# Side-chain changes in a minibinder against a bacterial RidA family protein

The target, a bacterial RidA family protein: MKYTVLLLLLFVNSALLAQDNGIVKEKWHWDNKLKQDTTAGYAQVVKVGNVLYISGAVSTEITPGGITQVYRALERSLKSFGATFQNVVKENLYTTDIEAMKRNNNSRKIFYKNDFPAATWVQVSRLYMPEAKLEVELVAHLPGN

The starting binder, 73 residues long: MRELKIEILKATDETVRFIVYFNDKVERLIAEGDQQFIVEDSKGNRLYVDVFREDGKAVVEGIFEDGEIERVQ

The site centred on a helical stretch of the target, running from P64, G65 and G66 through T68 and Q69 to the positively charged R72, R76 and K79. Beside it lay the strand residues V58 and S59 and a loop carrying T60, E61 and T63. Another target loop contributed W30, D31 and N32.

The binder faced this surface mainly with its strands. Each variant was made from and compared with the baseline, meaning the best design up to that point. All structures and effects described here were computed by structure prediction, and none was measured.

## Y48→F/F52→L/G67→V

With Y48→F/F52→L/G67→V, the binder was predicted to hold the target far more loosely. In the starting design, binder Y48 lay against target E61, G65, G66 and Q69 and hydrogen-bonded to T63. Binder F52 rested on target R76, while binder G67 only grazed the helix. The variant could not be placed reliably, so there were no new contacts to show which change mattered, and it was set aside.

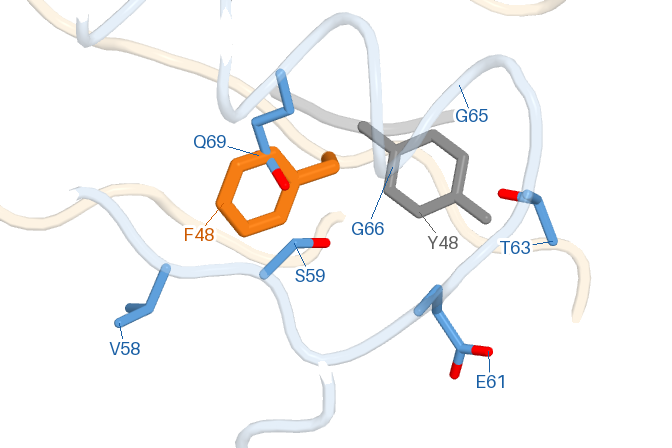
Y48→F laid onto the earlier pose near target E61, T63, G65 and Q69, with the old side chain gray, the new one orange and target residues blue. Here and below, any dashes link polar atoms that lie close in one sampled model; a bond that most other predictions lack is treated as absent in the text.

## D13→Y/G33→Y/G67→V

When D13→Y/G33→Y/G67→V was made, predicted binding stayed about where it was. Binder Y13 found no lasting partner, but Y33 settled against target D31 and V67 against target P64 and T68. A few contacts appeared elsewhere, while others went, including the backbone hydrogen bond between binder E65 and target G65. Gains and losses may have cancelled, and the starting design remained the baseline.

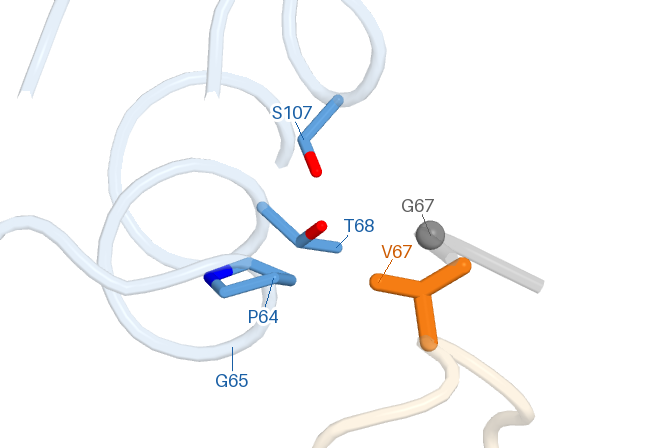
G67→V beside target P64, G65 and T68.

## D50→Y/F52→A

In the presence of D50→Y/F52→A, modelled binding appeared greatly diminished. Binder D50 had hydrogen-bonded to target Q69 and formed a salt bridge with target R76, the arginine that F52 also touched. Tyrosine removed the charge and alanine removed the ring, plausibly depriving R76 of two partners at once. The rejected variant gave no dependable structure in which to check this.

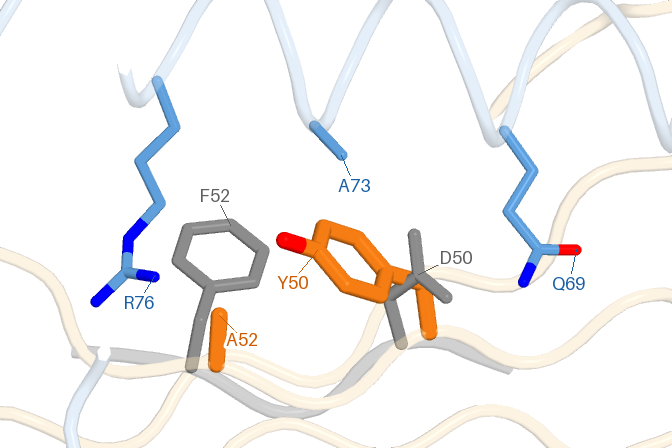
D50→Y/F52→A with target Q69, A73 and R76.

## D13→H/V49→I/D50→N

The D13→H/V49→I/D50→N variant was predicted to bind more loosely and was dropped. Binder H13 only brushed target D31, as the aspartate had, and I49 gained a hydrogen bond from its backbone to target Q69. Binder N50 kept the hydrogen bond to Q69 and touched target R76, but a neutral amide cannot form a salt bridge. The lost charge was a possible cause, although it was not tested alone.

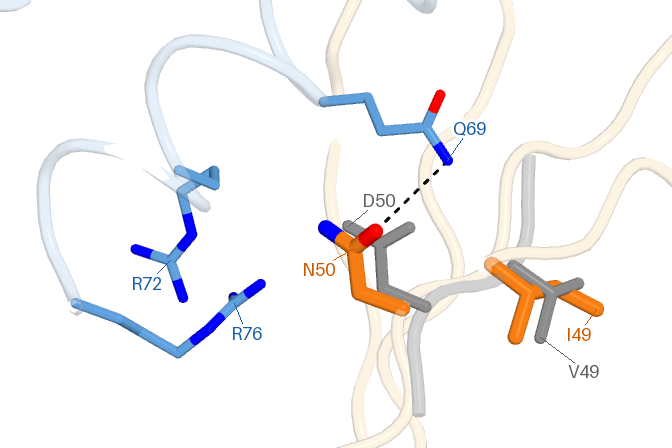
V49→I/D50→N with target Q69, R72 and R76.

## R71→K

Making R71→K left computed binding essentially unchanged. Binder R71 sat close to target R72, placing two positive charges together. Lysine preserved that arrangement, which probably explained the lack of effect. The baseline kept its arginine.

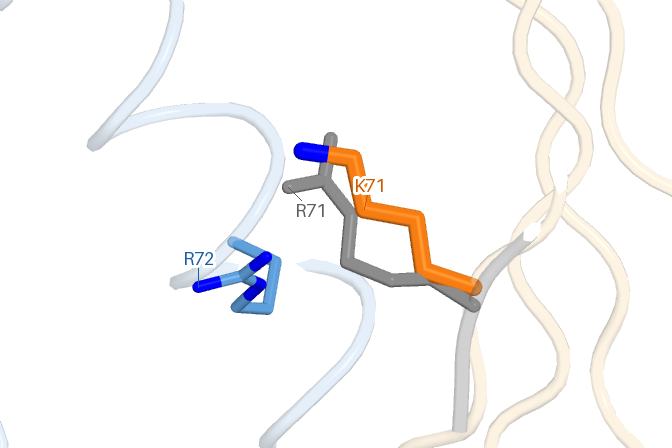
R71→K next to target R72.

## D34→K/F64→L

With D34→K/F64→L present, predicted binding was sharply reduced. The binder's loop residue D34 had lain against target W30 and D31, while binder F64 scarcely reached target G65. On charge alone, lysine might have seemed a better neighbour for D31, yet no credible bound arrangement emerged. Its length may have suited the loop poorly, or L64 may have unsettled its own strand. Neither change was kept.

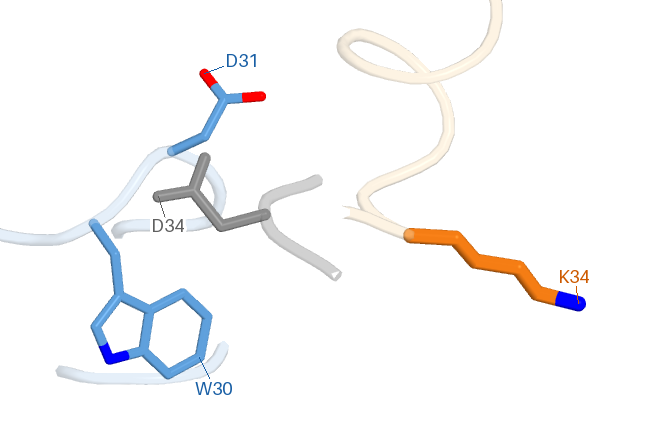
D34→K laid onto the earlier pose beside target W30 and D31.

## R46→Y/F52→Y/E61→S

The binder carrying R46→Y/F52→Y/E61→S was expected to bind much more weakly. Before the changes, binder R46 had paired with target E61, and the binder's own E61 had bridged target R72 and R76. Tyrosine at 52 retained a ring, but the other two changes removed the charges behind those salt bridges. That was a reasonable explanation, though the variant's placement was too uncertain to confirm it. The baseline stood.

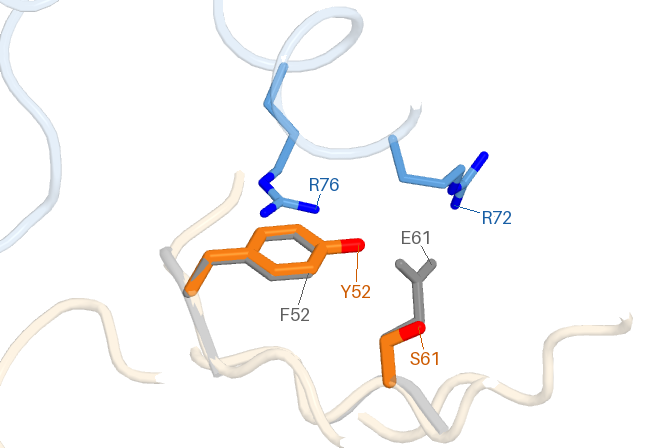
F52→Y/E61→S laid onto the earlier pose near target R72 and R76.

## D13→H/I38→N/F52→S

After D13→H/I38→N/F52→S, modelled binding held roughly level. Binder H13 had no steady contact, N38 stayed at the fringe of target T60, and S52 hardly reached target R76. Other contacts rearranged: binder D34 now touched R76, and binder Y48 lost its contacts with target E61 and T63. The ring at 52 thus seemed dispensable in this setting, perhaps because the interface shifted to compensate. The changes were not carried forward.

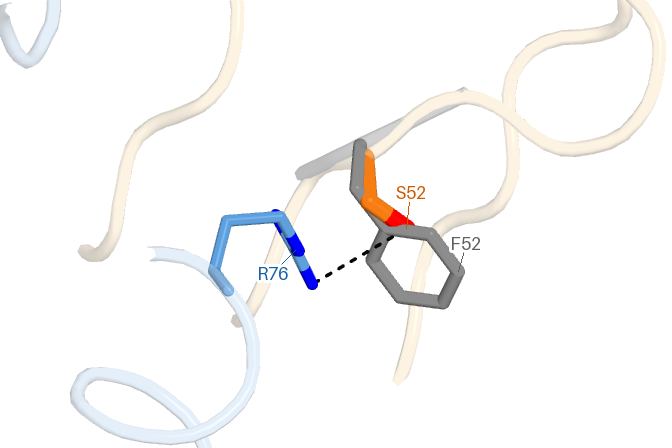
F52→S near target R76, with the old binder laid onto the new pose.

## Y48→F/E61→A

In the presence of Y48→F/E61→A, computed binding appeared far weaker, and the pair was discarded. Phenylalanine kept the ring that had covered target G65 and G66, whereas alanine could not replace binder E61's salt bridges to target R72 and R76. No trustworthy complex was obtained. Both variants lacking this glutamate had fared badly, which suggested that it mattered without isolating its effect.

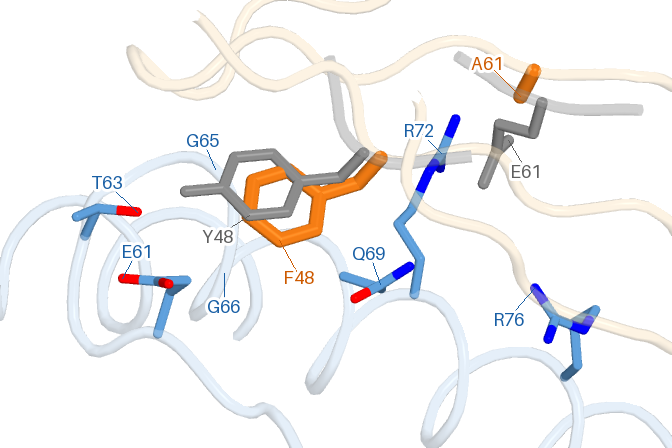
Y48→F/E61→A with target T63, G65, Q69, R72 and R76.

## Q36→K/Y48→F

With Q36→K/Y48→F, the binder was predicted to hold the target more tightly, and this became the baseline. Binder Q36 had rested on target Q69, while the longer lysine hydrogen-bonded to the backbone of target V58. On the neighbouring strand, F48 gave up the hydrogen bond to target T63 but still covered target E61, G65, G66 and Q69.

Glycines leave a helix's backbone exposed, so a flat ring can lie close against it with or without a hydroxyl. The gain belonged to the pair, but it suggested that the earlier setbacks involving Y48→F owed more to the accompanying changes.

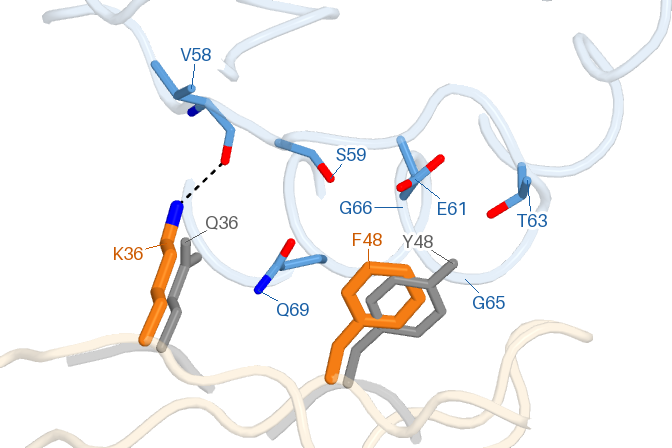
Q36→K/Y48→F with target V58, E61, T63, G65, G66 and Q69.

## D34→N

When D34→N was made, predicted binding went down. Asparagine stayed against target W30 and D31, hydrogen-bonded to the W30 backbone and removed the pairing of negative charges with D31. These contacts looked favorable and did not explain the loss. The binder kept D34.

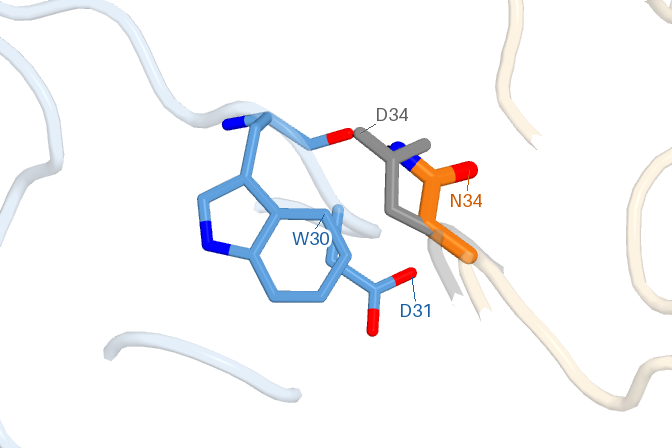
D34→N with target W30 and D31.

## F48→G/E65→K/G67→L

With F48→G/E65→K/G67→L in place, modelled binding appeared severely diminished. Glycine removed the whole ring that had spanned target E61 and the start of the helix, making it the likeliest cause. By comparison, binder E65 had bonded to target G65 only through its backbone, and binder G67 had made little contact. The variant had no reliable position on the target and was not pursued.

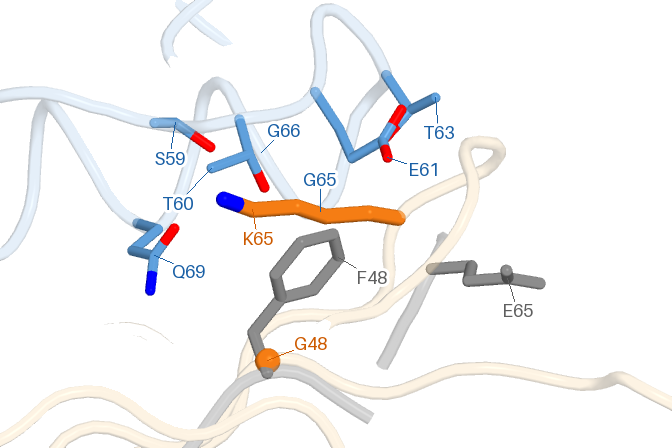
F48→G/E65→K laid onto the earlier pose near target E61, T63, G65, G66 and Q69.

## I63→L

The I63→L variant was predicted to bind far more loosely. From its strand, binder I63 had fitted against target G65, T68 and Q69, while leucine reached only T68 and Q69. The two side chains are the same size, but isoleucine branches nearer the backbone, which may have let it fill the space over the glycine. This isolated change pointed to a strict shape preference, and I63 stayed.

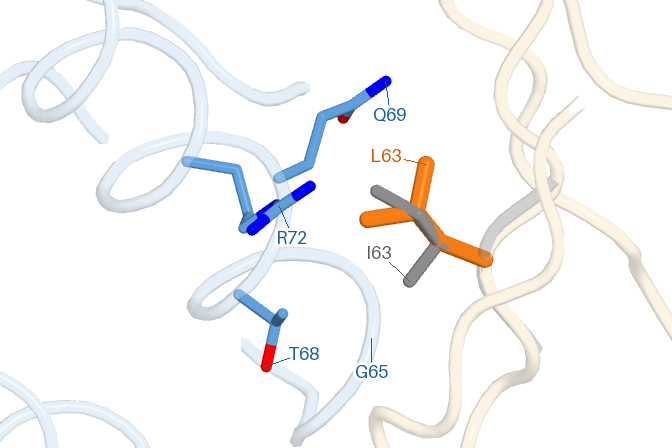
I63→L against target G65, T68, Q69 and R72.

## Q35→E

Making Q35→E raised computed binding, and the change joined the baseline. Neither side chain at this strand position touched the target steadily, but the adjacent binder D34 gained a backbone-to-backbone hydrogen bond with target D31. The benefit may therefore have been indirect, arising from a small adjustment of the binder's loop.

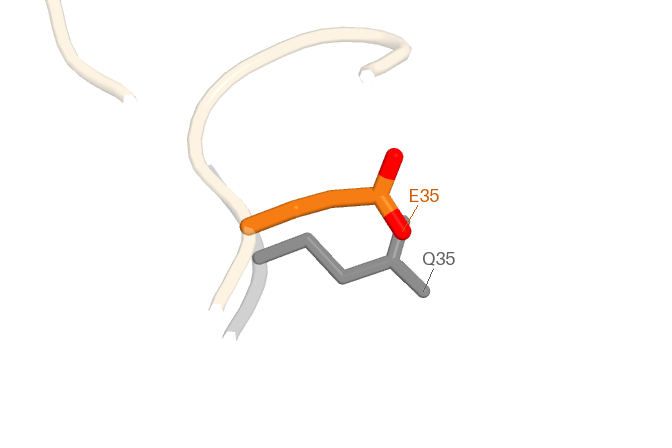
Q35→E, with no target residue close enough to draw.

## D34→Y/F52→Y/D66→E

In the presence of D34→Y/F52→Y/D66→E, predicted binding fell steeply, leaving the baseline as it was. Binder D34 had fitted against target W30 and D31, F52 had met target R76, and D66 had only skimmed target P64 and G65. A bulky tyrosine at 34 may have spoiled the fit between the loops, in keeping with the other replacements there. Without a convincing model of the complex, the three effects could not be separated.

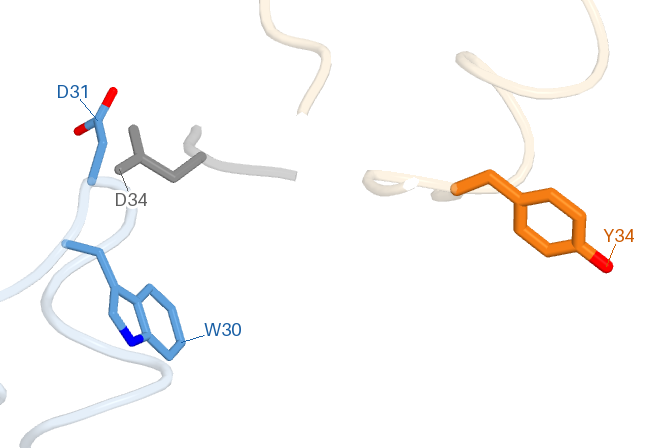
D34→Y laid onto the earlier pose beside target W30 and D31.

## K5→R/E65→K

With K5→R/E65→K, the binder was expected to hold the target more loosely. Binder position 5 had no steady contact before or after. K65 kept the backbone hydrogen bond to target G65 and added contact with target T63, while the backbone of binder E32 gained a hydrogen bond to target N32. These additions did not account for the decline, and the variant was dropped.

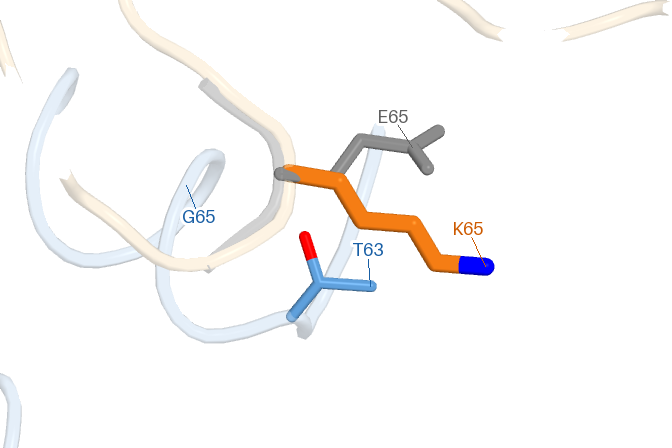
E65→K with target T63 and G65.

## F18→L/E40→K/E65→K

When F18→L/E40→K/E65→K was made, modelled binding went up, and all three changes entered the baseline. Binder K65 again touched target T63 and bonded to G65, while positions 18 and 40 had no steady target contact. Binder F48 lost its contact with target G66, and D50 lost its salt bridge to target R76, so that bridge was evidently not essential here.

The contacts left the improvement unexplained. Because E65→K had appeared in both losses and a gain, it could not be credited alone.

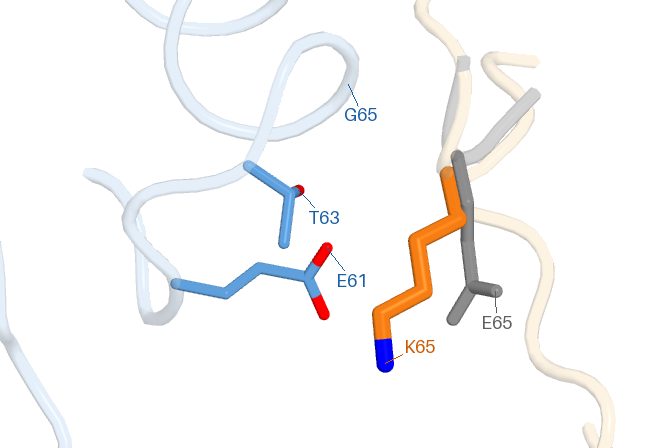
E65→K with target E61, T63 and G65.

## F22→Y/S42→K

With F22→Y/S42→K present, computed binding appeared unaffected. Neither the binder's strand position 22 nor its loop position 42 engaged the target before or after, consistent with the neutral result. The changes were not adopted.

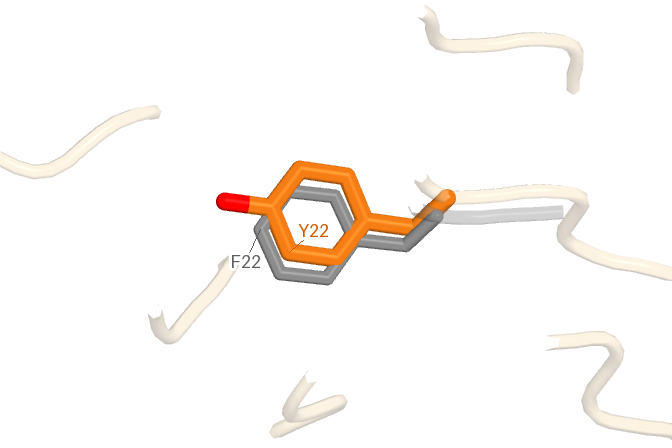
F22→Y, with no target residue near enough to draw.

## S42→K/A58→P

The S42→K/A58→P variant was predicted to bind much more loosely and was rejected. Neither position contacted the target steadily, and binder F48 and D50 even regained their lost interactions with target G66 and R76. Since S42→K had just been tolerated, suspicion fell on the proline. Lacking a backbone amide hydrogen, it may have disturbed the strand that carried binder E61 and I63.

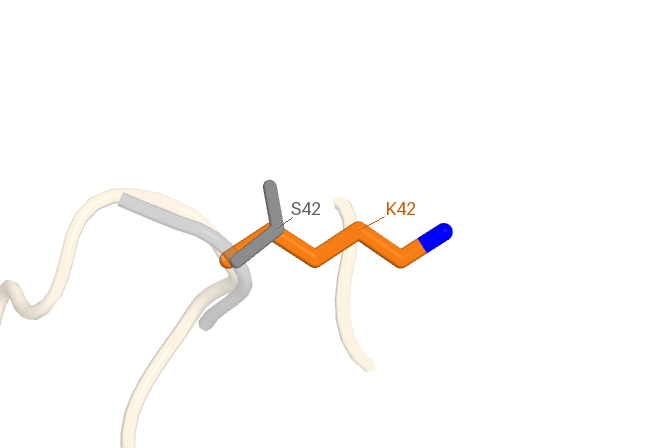
S42→K, with no target residue within drawing range.

## The final design and what the target wanted

The best design carried F18→L/Q35→E/Q36→K/E40→K/Y48→F/E65→K: MRELKIEILKATDETVRLIVYFNDKVERLIAEGDEKFIVKDSKGNRLFVDVFREDGKAVVEGIFKDGEIERVQ

It was predicted to bind far better than the starting binder, and its interface was modelled with confidence.

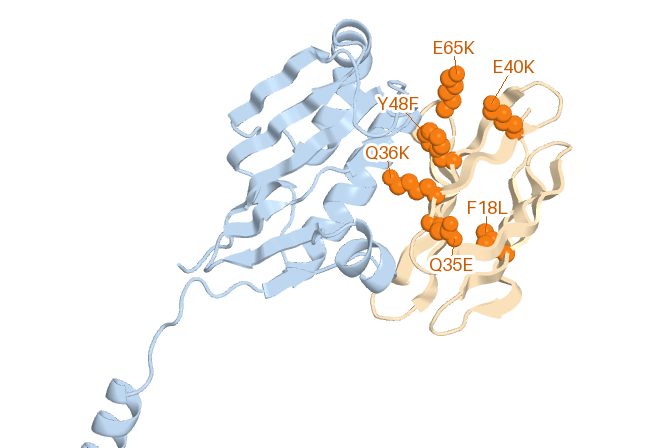
The final complex, with the target pale blue, the binder pale orange and side chains that differ from the start shown as orange spheres.

The predictions favored a close hydrophobic fit over the start of the target helix, with an aromatic ring at binder position 48 and isoleucine at 63. Binder I69 extended this patch to target T68 and R72. Around it, the best design kept complementary polar groups: binder E61 facing target R72 and R76, D50 bonded to target Q69, and R46 and R53 paired with target E61 and D31, respectively.

At the edges, the predictions favored aspartate at binder position 34 despite its like-charged neighbour, and glutamate at 35. Lysine at 36, reaching the backbone of target V58, was favored together with F48. Lysine at 65 belonged to an improvement only alongside L18 and K40, while positions 52 and 71 each tolerated a replacement in one setting.

The predictions argued against replacing binder D34 or exchanging I63 for leucine. Less directly, since the changes came in groups, they also argued against removing the ring at 48, stripping the charges from 46, 50 or 61, and putting proline into a strand that supported the interface.